# Side-chain changes in a minibinder against a response regulator

The target, a response regulator transcription factor from Eggerthellaceae, presents a chemically mixed site. Lysines and polar side chains lie among nonpolar groups on its helices and loops, so a binder has to cover the greasy parts without leaving charges or backbone groups buried and unpaired.

Target sequence: SRDRRGERDLEARVCLAAARYKLSPREQEVLAIWATGHTGAYIEKQLFISKNTVKTHLNHIYAKTKTANREELLELLEALDEQS

The starting design is a helical minibinder of 93 residues: MDFLEEYFEFEEKNKERLDELIEEFFGDDEEFWGLPYYLFLMAKAESDEEILEILREFIRRQGGSAEDVERKINDPNGRRRFIDMIRELFRNQ

Predicted starting complex, target first:
């Protein structure tokens, strides 16, 4: 189907990334929100964690995935479906 | 696996120094929140030239969003201070 494929594909890709790059459950939650384009402040409110905790989670995601910014991270997520 | 574990220990030990360096040269832009891993790579570099090479590659990957950093590093005093701060990251190891 073509209706909401991009949104369902993103959730699936985040799950694949968590398995492939050994993200913790909390890191997976952070990535799922971050990949939708929301701010760090939004993540703070949604997950009830501090700014420093969000920064640490994102930094660990970047280190584990070898990406340097959100754009690279989104490109990596987009590519994962092709490898299944 | 060993390398990522080394990085996580480095990040924990140097959290305040990393935050200070990032604030001074990059500011509080959430697009740079992935930077600490690359600062770790710079801190493990064997020469000042290697540090700058890693930094310039990181800047290139940001697609132009790091123009202020490039300006600061093109200034010899800014460059020296940046390298000095990188070297201090391992002083407490």
């Amino acid at each position: 189907s073509r209706d909401r494929r991009g949104e369902r594909d993103l959730e699936a890709r985040v799950c694949l990334a968590a398995a492939r790059y050994k993200l913790s459950p909390r890191e997976q939650e952070v990535l799922a929100i971050w990949a939708t384009g929301h701010t760090g402040a939004y993540i703070e409110k949604q997950l009830f964690i501090s700014k420093n905790t969000v920064k640490t989670h994102l930094n660990h995601i970047y280190a584990k995935t070898k990406t340097a910014n959100r754009e690279e991270l989104l490109e990596l997520l987009e590519a994962l479906d092709e490898q299944s | 696996m060993d390398f990522l574990e080394e990085y996580f220990e480095f990040e924990e030990k140097n959290k305040e120094r990393l935050d200070e360096l990032i604030e001074e040269f990059f500011g509080d832009d959430e697009e740079f929140w992935g930077l600490p891993y690359y600062l770790f790579l710079m801190a493990k570099a064997e020469s000042d030239e290697e540090i700058l090479e890693i930094l310039r590659e990181f800047i290139r990957r940001q697609g132009g969003s790091a123009e202020d950093v490039e300006r600061k590093i093109n200034d010899p005093n800014g460059r020296r201070r940046f390298i000095d701060m990188i070297r201090e990251l391992f002083r407490n190891q």

All structures here are computed, and every binding outcome is a prediction drawn from a modelled interface, not a measurement. Each step applies several swaps together to the template, the best design so far. Target residues are labelled as such; all others belong to the binder.

Step 1. For G34D, Y38F and Q62F, the model expects binding to fall sharply. In the template, Y38 on helix 2 hydrogen-bonds to the backbone of target T67, Q62 on helix 3 bonds to target N69, and G34 grazes target N59 and Y62. The variant cannot be placed reliably. Phenylalanine can make neither side-chain bond, and aspartate may crowd the space beside glycine.

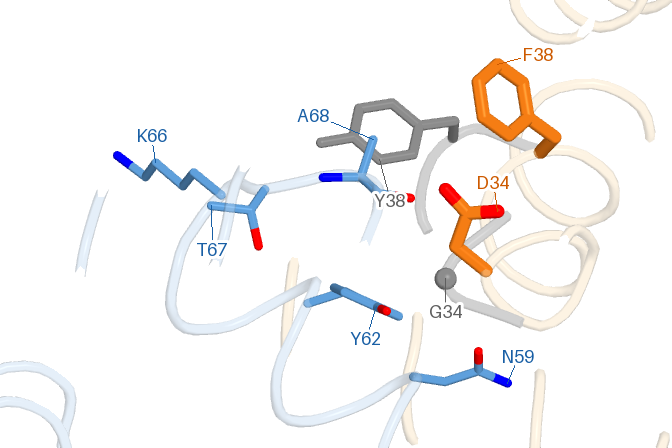
G34D and Y38F near target N59, Y62 and K66 to A68, with old side chains gray, new ones orange and target residues blue. Here and below, any dashes link polar atoms that lie close in one sampled model; the text follows the consensus of the predictions, so the two can differ.

Step 2. Introduced into this binder, F8L, D28Y and E31L are a large predicted setback. On helix 1, the smaller L8 keeps target H60 but loses target K64. In the following loop, Y28 forfeits the aspartate's salt bridge to target K51, while residue 31 stays marginal. Y7 also loses its hydrogen bond to target N59.

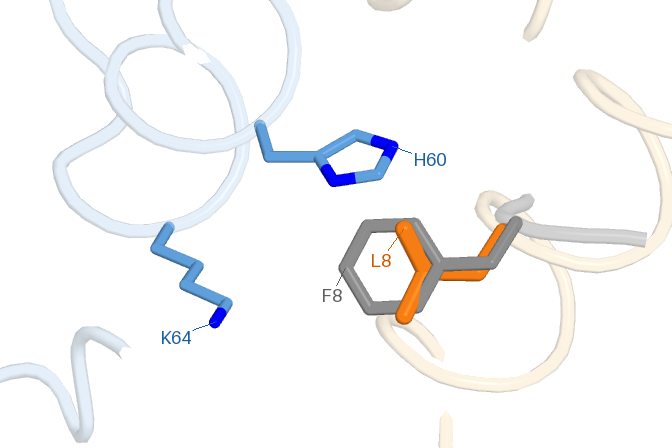
F8L beside target H60 and K64.

Step 3. For the binder carrying Y7F, E31D and F58A, predicted association is strongly disfavored relative to the template. No dependable complex emerges. The swaps remove the hydroxyl of Y7, a hydrogen-bonding partner of target N59, and the helix 3 ring resting against target A68; either loss could matter.

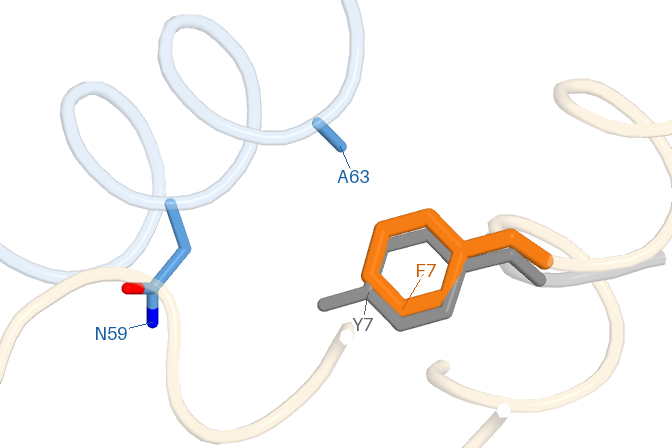
Y7F beside target N59 and A63.

Step 4. With W33R, Y37F and D84E, binding is expected to drop steeply. On the template's helix 2, W33 lies against target G40, K51, K55 and L58, and Y37 against target A63 and K66; D84 makes no lasting contact. The variant's placement is uncertain, but an arginine among those lysines would plausibly be repelled.

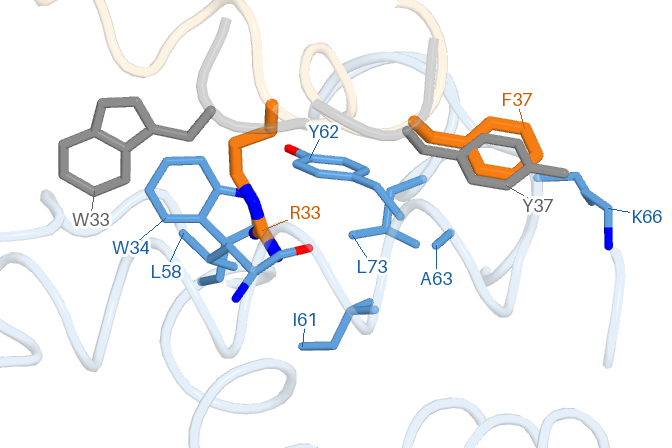
W33R and Y37F, laid onto the template's pose, with target W34, L58, Y62, A63 and K66.

Step 5. Together, W33Y, Y37F and Q62L are a roughly neutral change for predicted binding. Y33 gives up target G40 and K51, keeps target K55 and L58, and adds target Y62 and a backbone hydrogen bond to target N59. F37 loses target K66, and L62 cannot maintain the bond to target N69. Gains may offset losses, and the starting design remains the template.

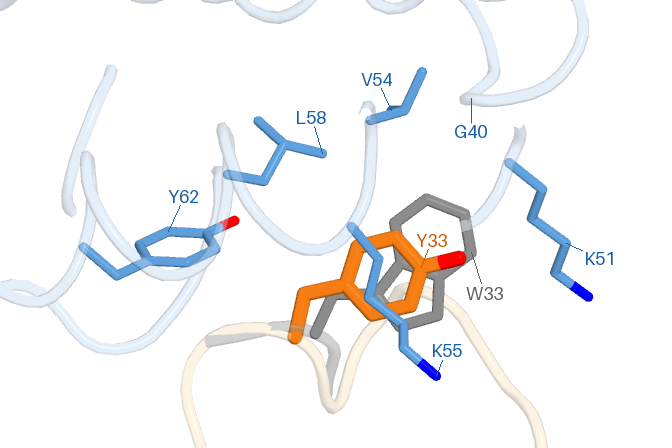
W33Y among target G40, K51, K55, L58 and Y62.

Step 6. For the binder carrying L4F, F8K and W33Y, predicted association is favored over the template. On helix 1, F4 adds target H60 to the leucine's contacts with target A63 and K64. K8 touches only target H60, and Y33 retains target K55 and L58. The broader ring at position 4 may outweigh the lost hydrogen bonds to target N59 and N69, although no swap is tested alone. All three pass into the new template.

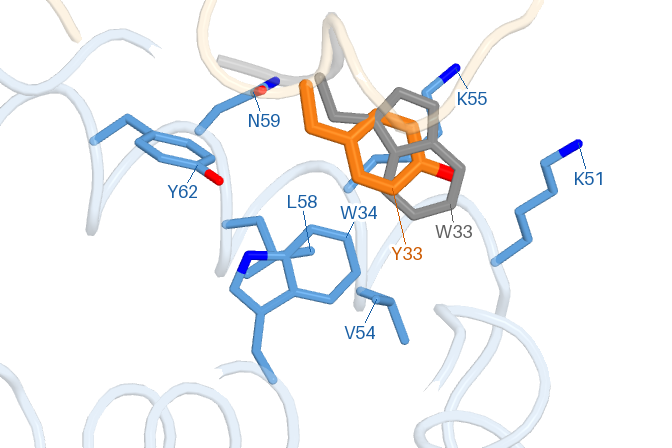
W33Y with target W34, K51, K55, L58, N59 and Y62.

Step 7. For F4L, Y38F and R61K, the model expects a large fall in binding. L4 reaches only target K64. Lacking a hydroxyl, F38 loses the hydrogen bonds to the backbone of target K66 and T67. On helix 3, K61 preserves the salt bridge to target E72 but not arginine's bond to the target K66 backbone, so matching the charge reproduces only part of the interaction.

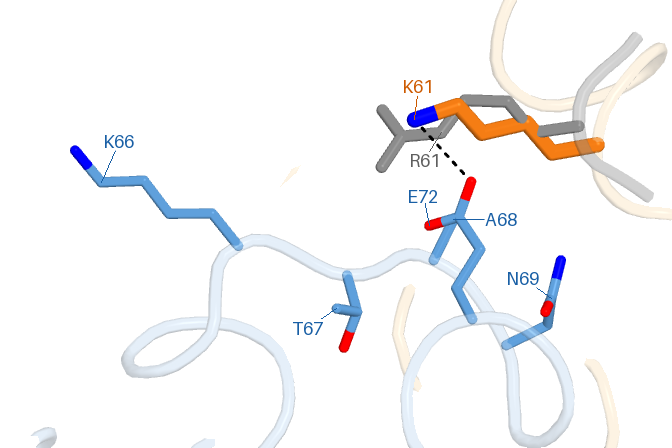
R61K beside target K66 to N69 and E72.

Step 8. Introduced together, E30N, G34A and R61M are a major setback for modelled binding. In the loop, N30 loses the glutamate's contact with target W34 and its hydrogen bond to the target G40 backbone. M61 still lies against target A68 and E72 but cannot form the salt bridge. A34 gains target Y62 and A68, yet its methyl may displace neighbours, since D28, Y38 and F58 all lose contacts.

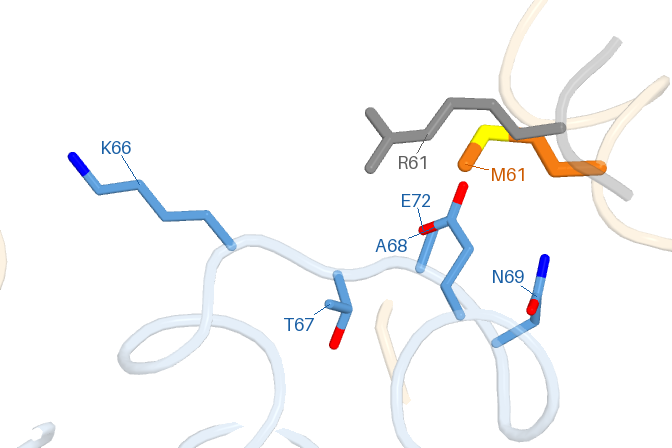
R61M beside target K66 to N69 and E72.

Step 9. With K15E, L55I and S65R, computed association is about level with the template. Positions 15 and 55 do not engage the target before or after, and R65 on helix 4 only brushes target E71. Their peripheral location probably explains the result, and the swaps are not kept.

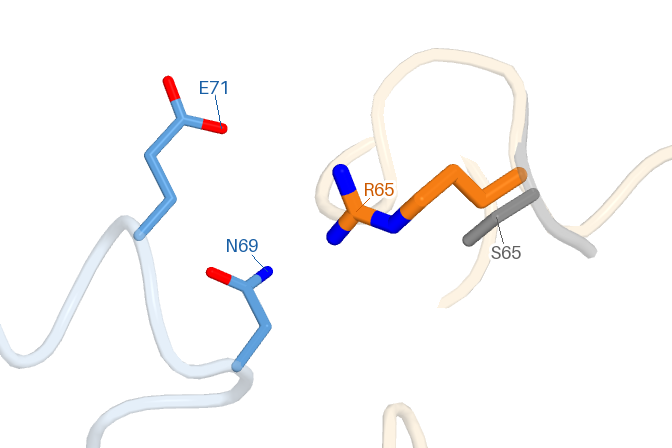
S65R near target N69 and E71.

Step 10. For F4Q, K8R and D28N, binding is expected to fall substantially. Polar Q4 retains only target K64, R8 leaves target H60, and N28, similar to aspartate in shape but uncharged, loses the salt bridge to target K51. E30 also releases target W34 and G40, suggesting that both helix 1 and the loop loosen.

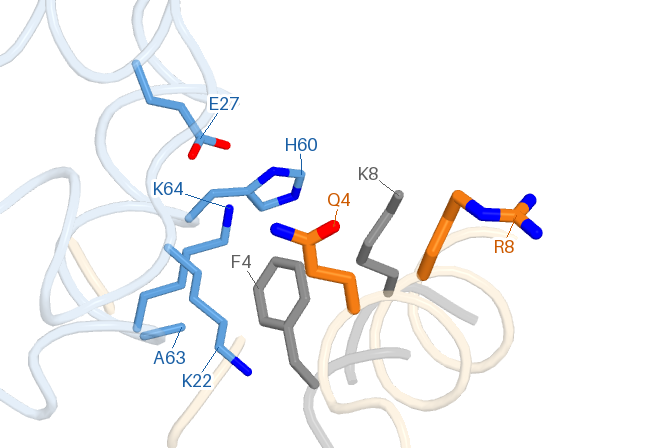
F4Q and K8R near target H60, A63 and K64.

Step 11. In this binder, F4L, Y33W and P36F are a predicted setback. W33 regains target G40 and K51, and F36 touches target N59 as proline does, but L4 loses target H60 and A63. The larger rings on helix 2 apparently do not make up for reduced coverage by helix 1.

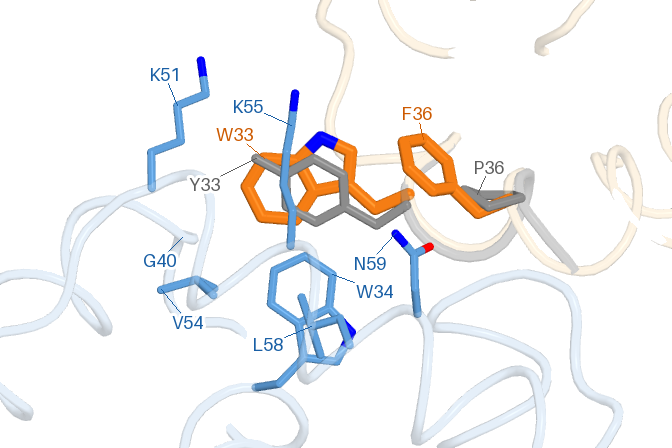
Y33W and P36F with target G40, K51, K55, L58 and N59.

Step 12. For the binder carrying F4V, D28N and Q62S, modelled association is heavily disfavored. No trustworthy arrangement is found, so the explanation rests on the template's contacts. The swaps remove the ring covering target H60, A63 and K64, neutralize the partner of target K51, and shorten a residue bonded to the target A68 backbone.

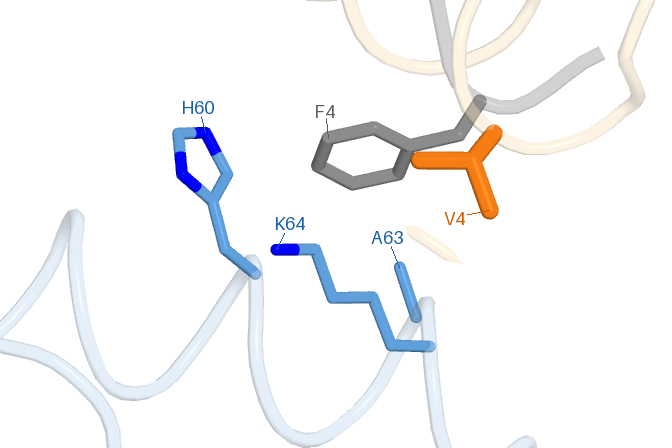
F4V beside target H60, A63 and K64.

Step 13. For P36H, Y38H and Q62F, the model expects much weaker binding. H36 gains hydrogen bonds to target N59, but H38 keeps only target A68, losing the bonds to the backbone of target K66 and T67. F62 trades its hydrogen bond for contact with target N69. Histidine is probably too short to stand in for tyrosine here.

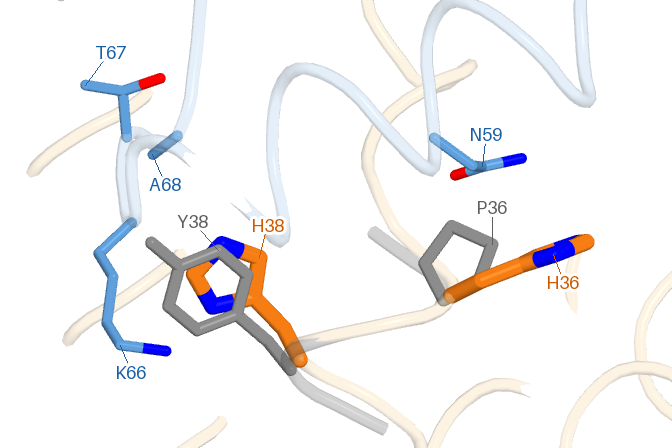
Y38H and P36H with target N59 and K66 to A68.

Step 14. Introduced into this binder, F3E, D29E and F58Y are a predicted improvement. On helix 1, E3 forms a salt bridge with target K66, where phenylalanine has no stable partner. E29 stays free of the target, but neighbouring D28 now pairs with target K55 as well as K51. Y58 keeps the contact with target A68. Better charge pairing is a likely explanation, and the variant becomes the template with all three swaps.

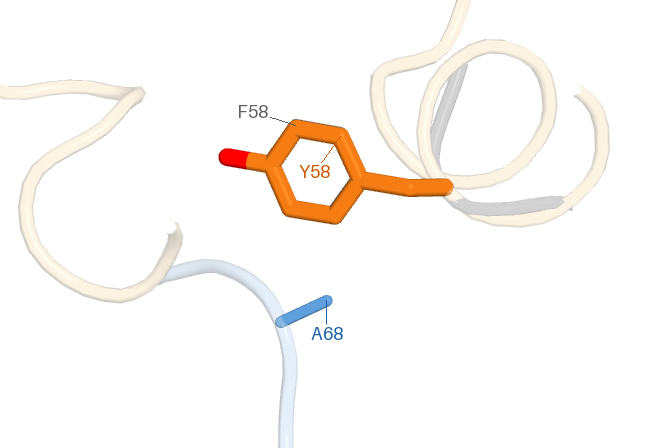
F58Y beside target A68.

Step 15. With D28W, Y33W and R61T, predicted association is far less favorable than the template's. W28 loses the salt bridges to target K51 and K55. The short T61 loses the bridge to target E72 and the bond to the target K66 backbone. W33 adds target W34 and Y62 while E30 loses its hold, so extra aromatic surface seems a poor exchange for these polar links.

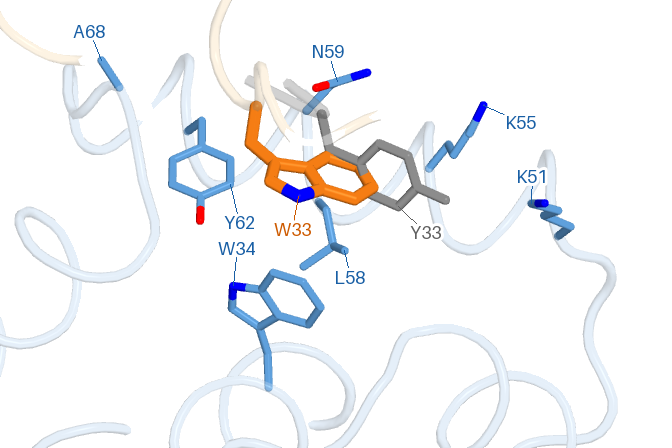
Y33W among target W34, K55, L58 and Y62.

Step 16. For E3F, F4L and Q62L, the model expects binding to decline sharply. F3 gives up the salt bridge to target K66, L4 again reaches only target K64, and L62 loses the bond to the target A68 backbone. Y37 and Y38 also let go of target K66, which may compound the cost.

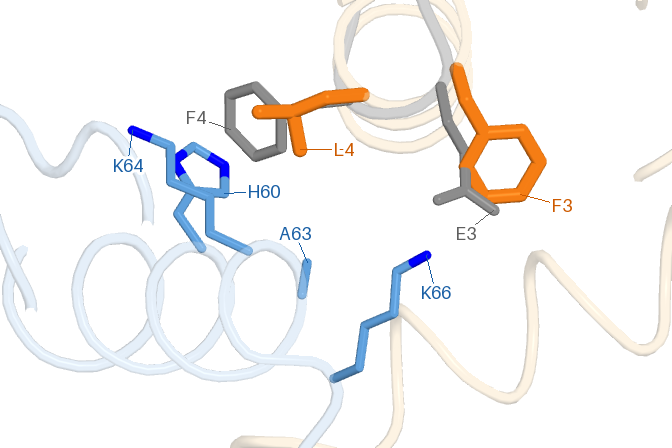
F4L and E3F with target H60, A63, K64 and K66.

Step 17. Together, E3F, E30D and G34E are a severe setback for computed binding. F3 rests against target A63 and K66 without a salt bridge, the shorter D30 leaves target W34, T39 and G40 for target K51, and E34 meets target Y62. The binder shifts, and D28 loses its lysine partners. Added bulk at position 34 or reduced reach at position 30 could drive the movement.

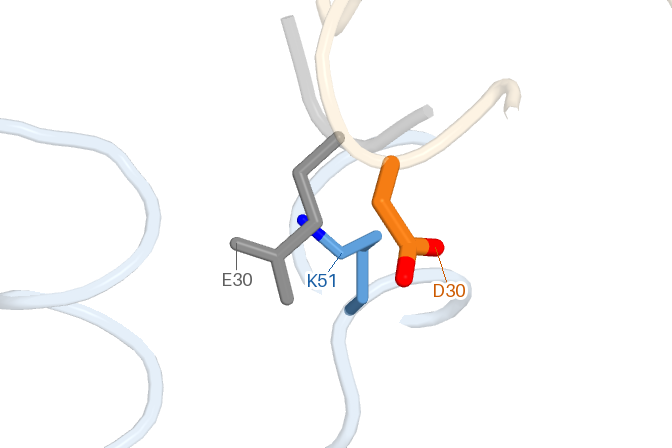
E30D near target K51, with the old binder laid onto the new pose.

Step 18. For the binder carrying Y7F, E11F and Y38T, predicted association is disfavored relative to the template. F7 keeps target A63, F11 exchanges a hydrogen bond to target H60 for contact with target T56 and N59, and T38 disengages. New contacts from F11, and from Q62 to target N69, may soften the loss of the tyrosine at position 38. The template is unchanged.

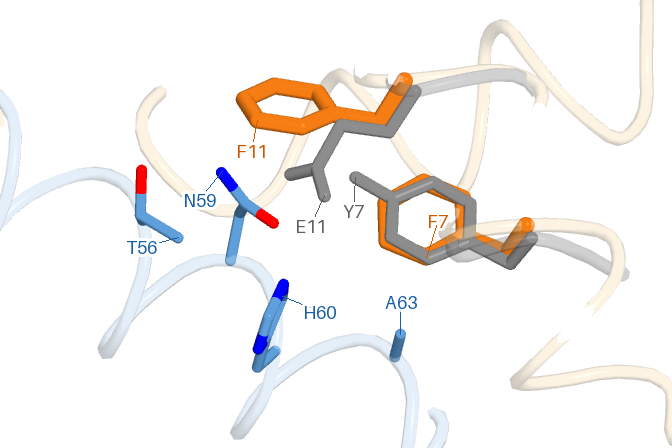
Y7F and E11F with target T56, N59, H60 and A63.

The best design overall comes from step 14. It carries F3E, L4F, F8K, D29E, W33Y and F58Y, has a confidently modelled interface, and is predicted to bind far better than the starting design.

Final sequence: MDEFEEYKEFEEKNKERLDELIEEFFGDEEEFYGLPYYLFLMAKAESDEEILEILREYIRRQGGSAEDVERKINDPNGRRRFIDMIRELFRNQ

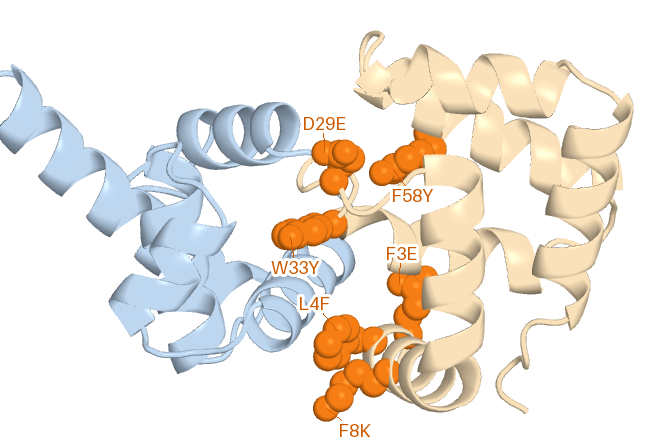
The whole final complex, with the target pale blue, the binder pale orange and side chains that differ from the start as orange spheres.

Against this target, the predictions favor acidic side chains facing the lysines, with aromatic rings covering the helical surface nearby. E3 pairs with target K66, and D28 with target K51 and K55. F4 spans target H60, A63 and K64, supported by Y7 and Y37 around target A63. Position 33 suits a ring over target K55 and L58, which either tyrosine or tryptophan supplies.

The predictions also favor polar side chains long enough to reach the target's backbone: E30 at target G40, Y38 at target K66 and T67, and R61 at target K66, with a further salt bridge to target E72. An aromatic residue at position 58 covers target A68. Changes to avoid are a smaller side chain at position 4, loss of the acid at 3 or 28, arginine at 33, anything bulkier than glycine at 34, and replacement of E30, Y38 or R61, even by close relatives. Because the swaps always come in groups, these preferences are inferred from combined outcomes and modelled contacts.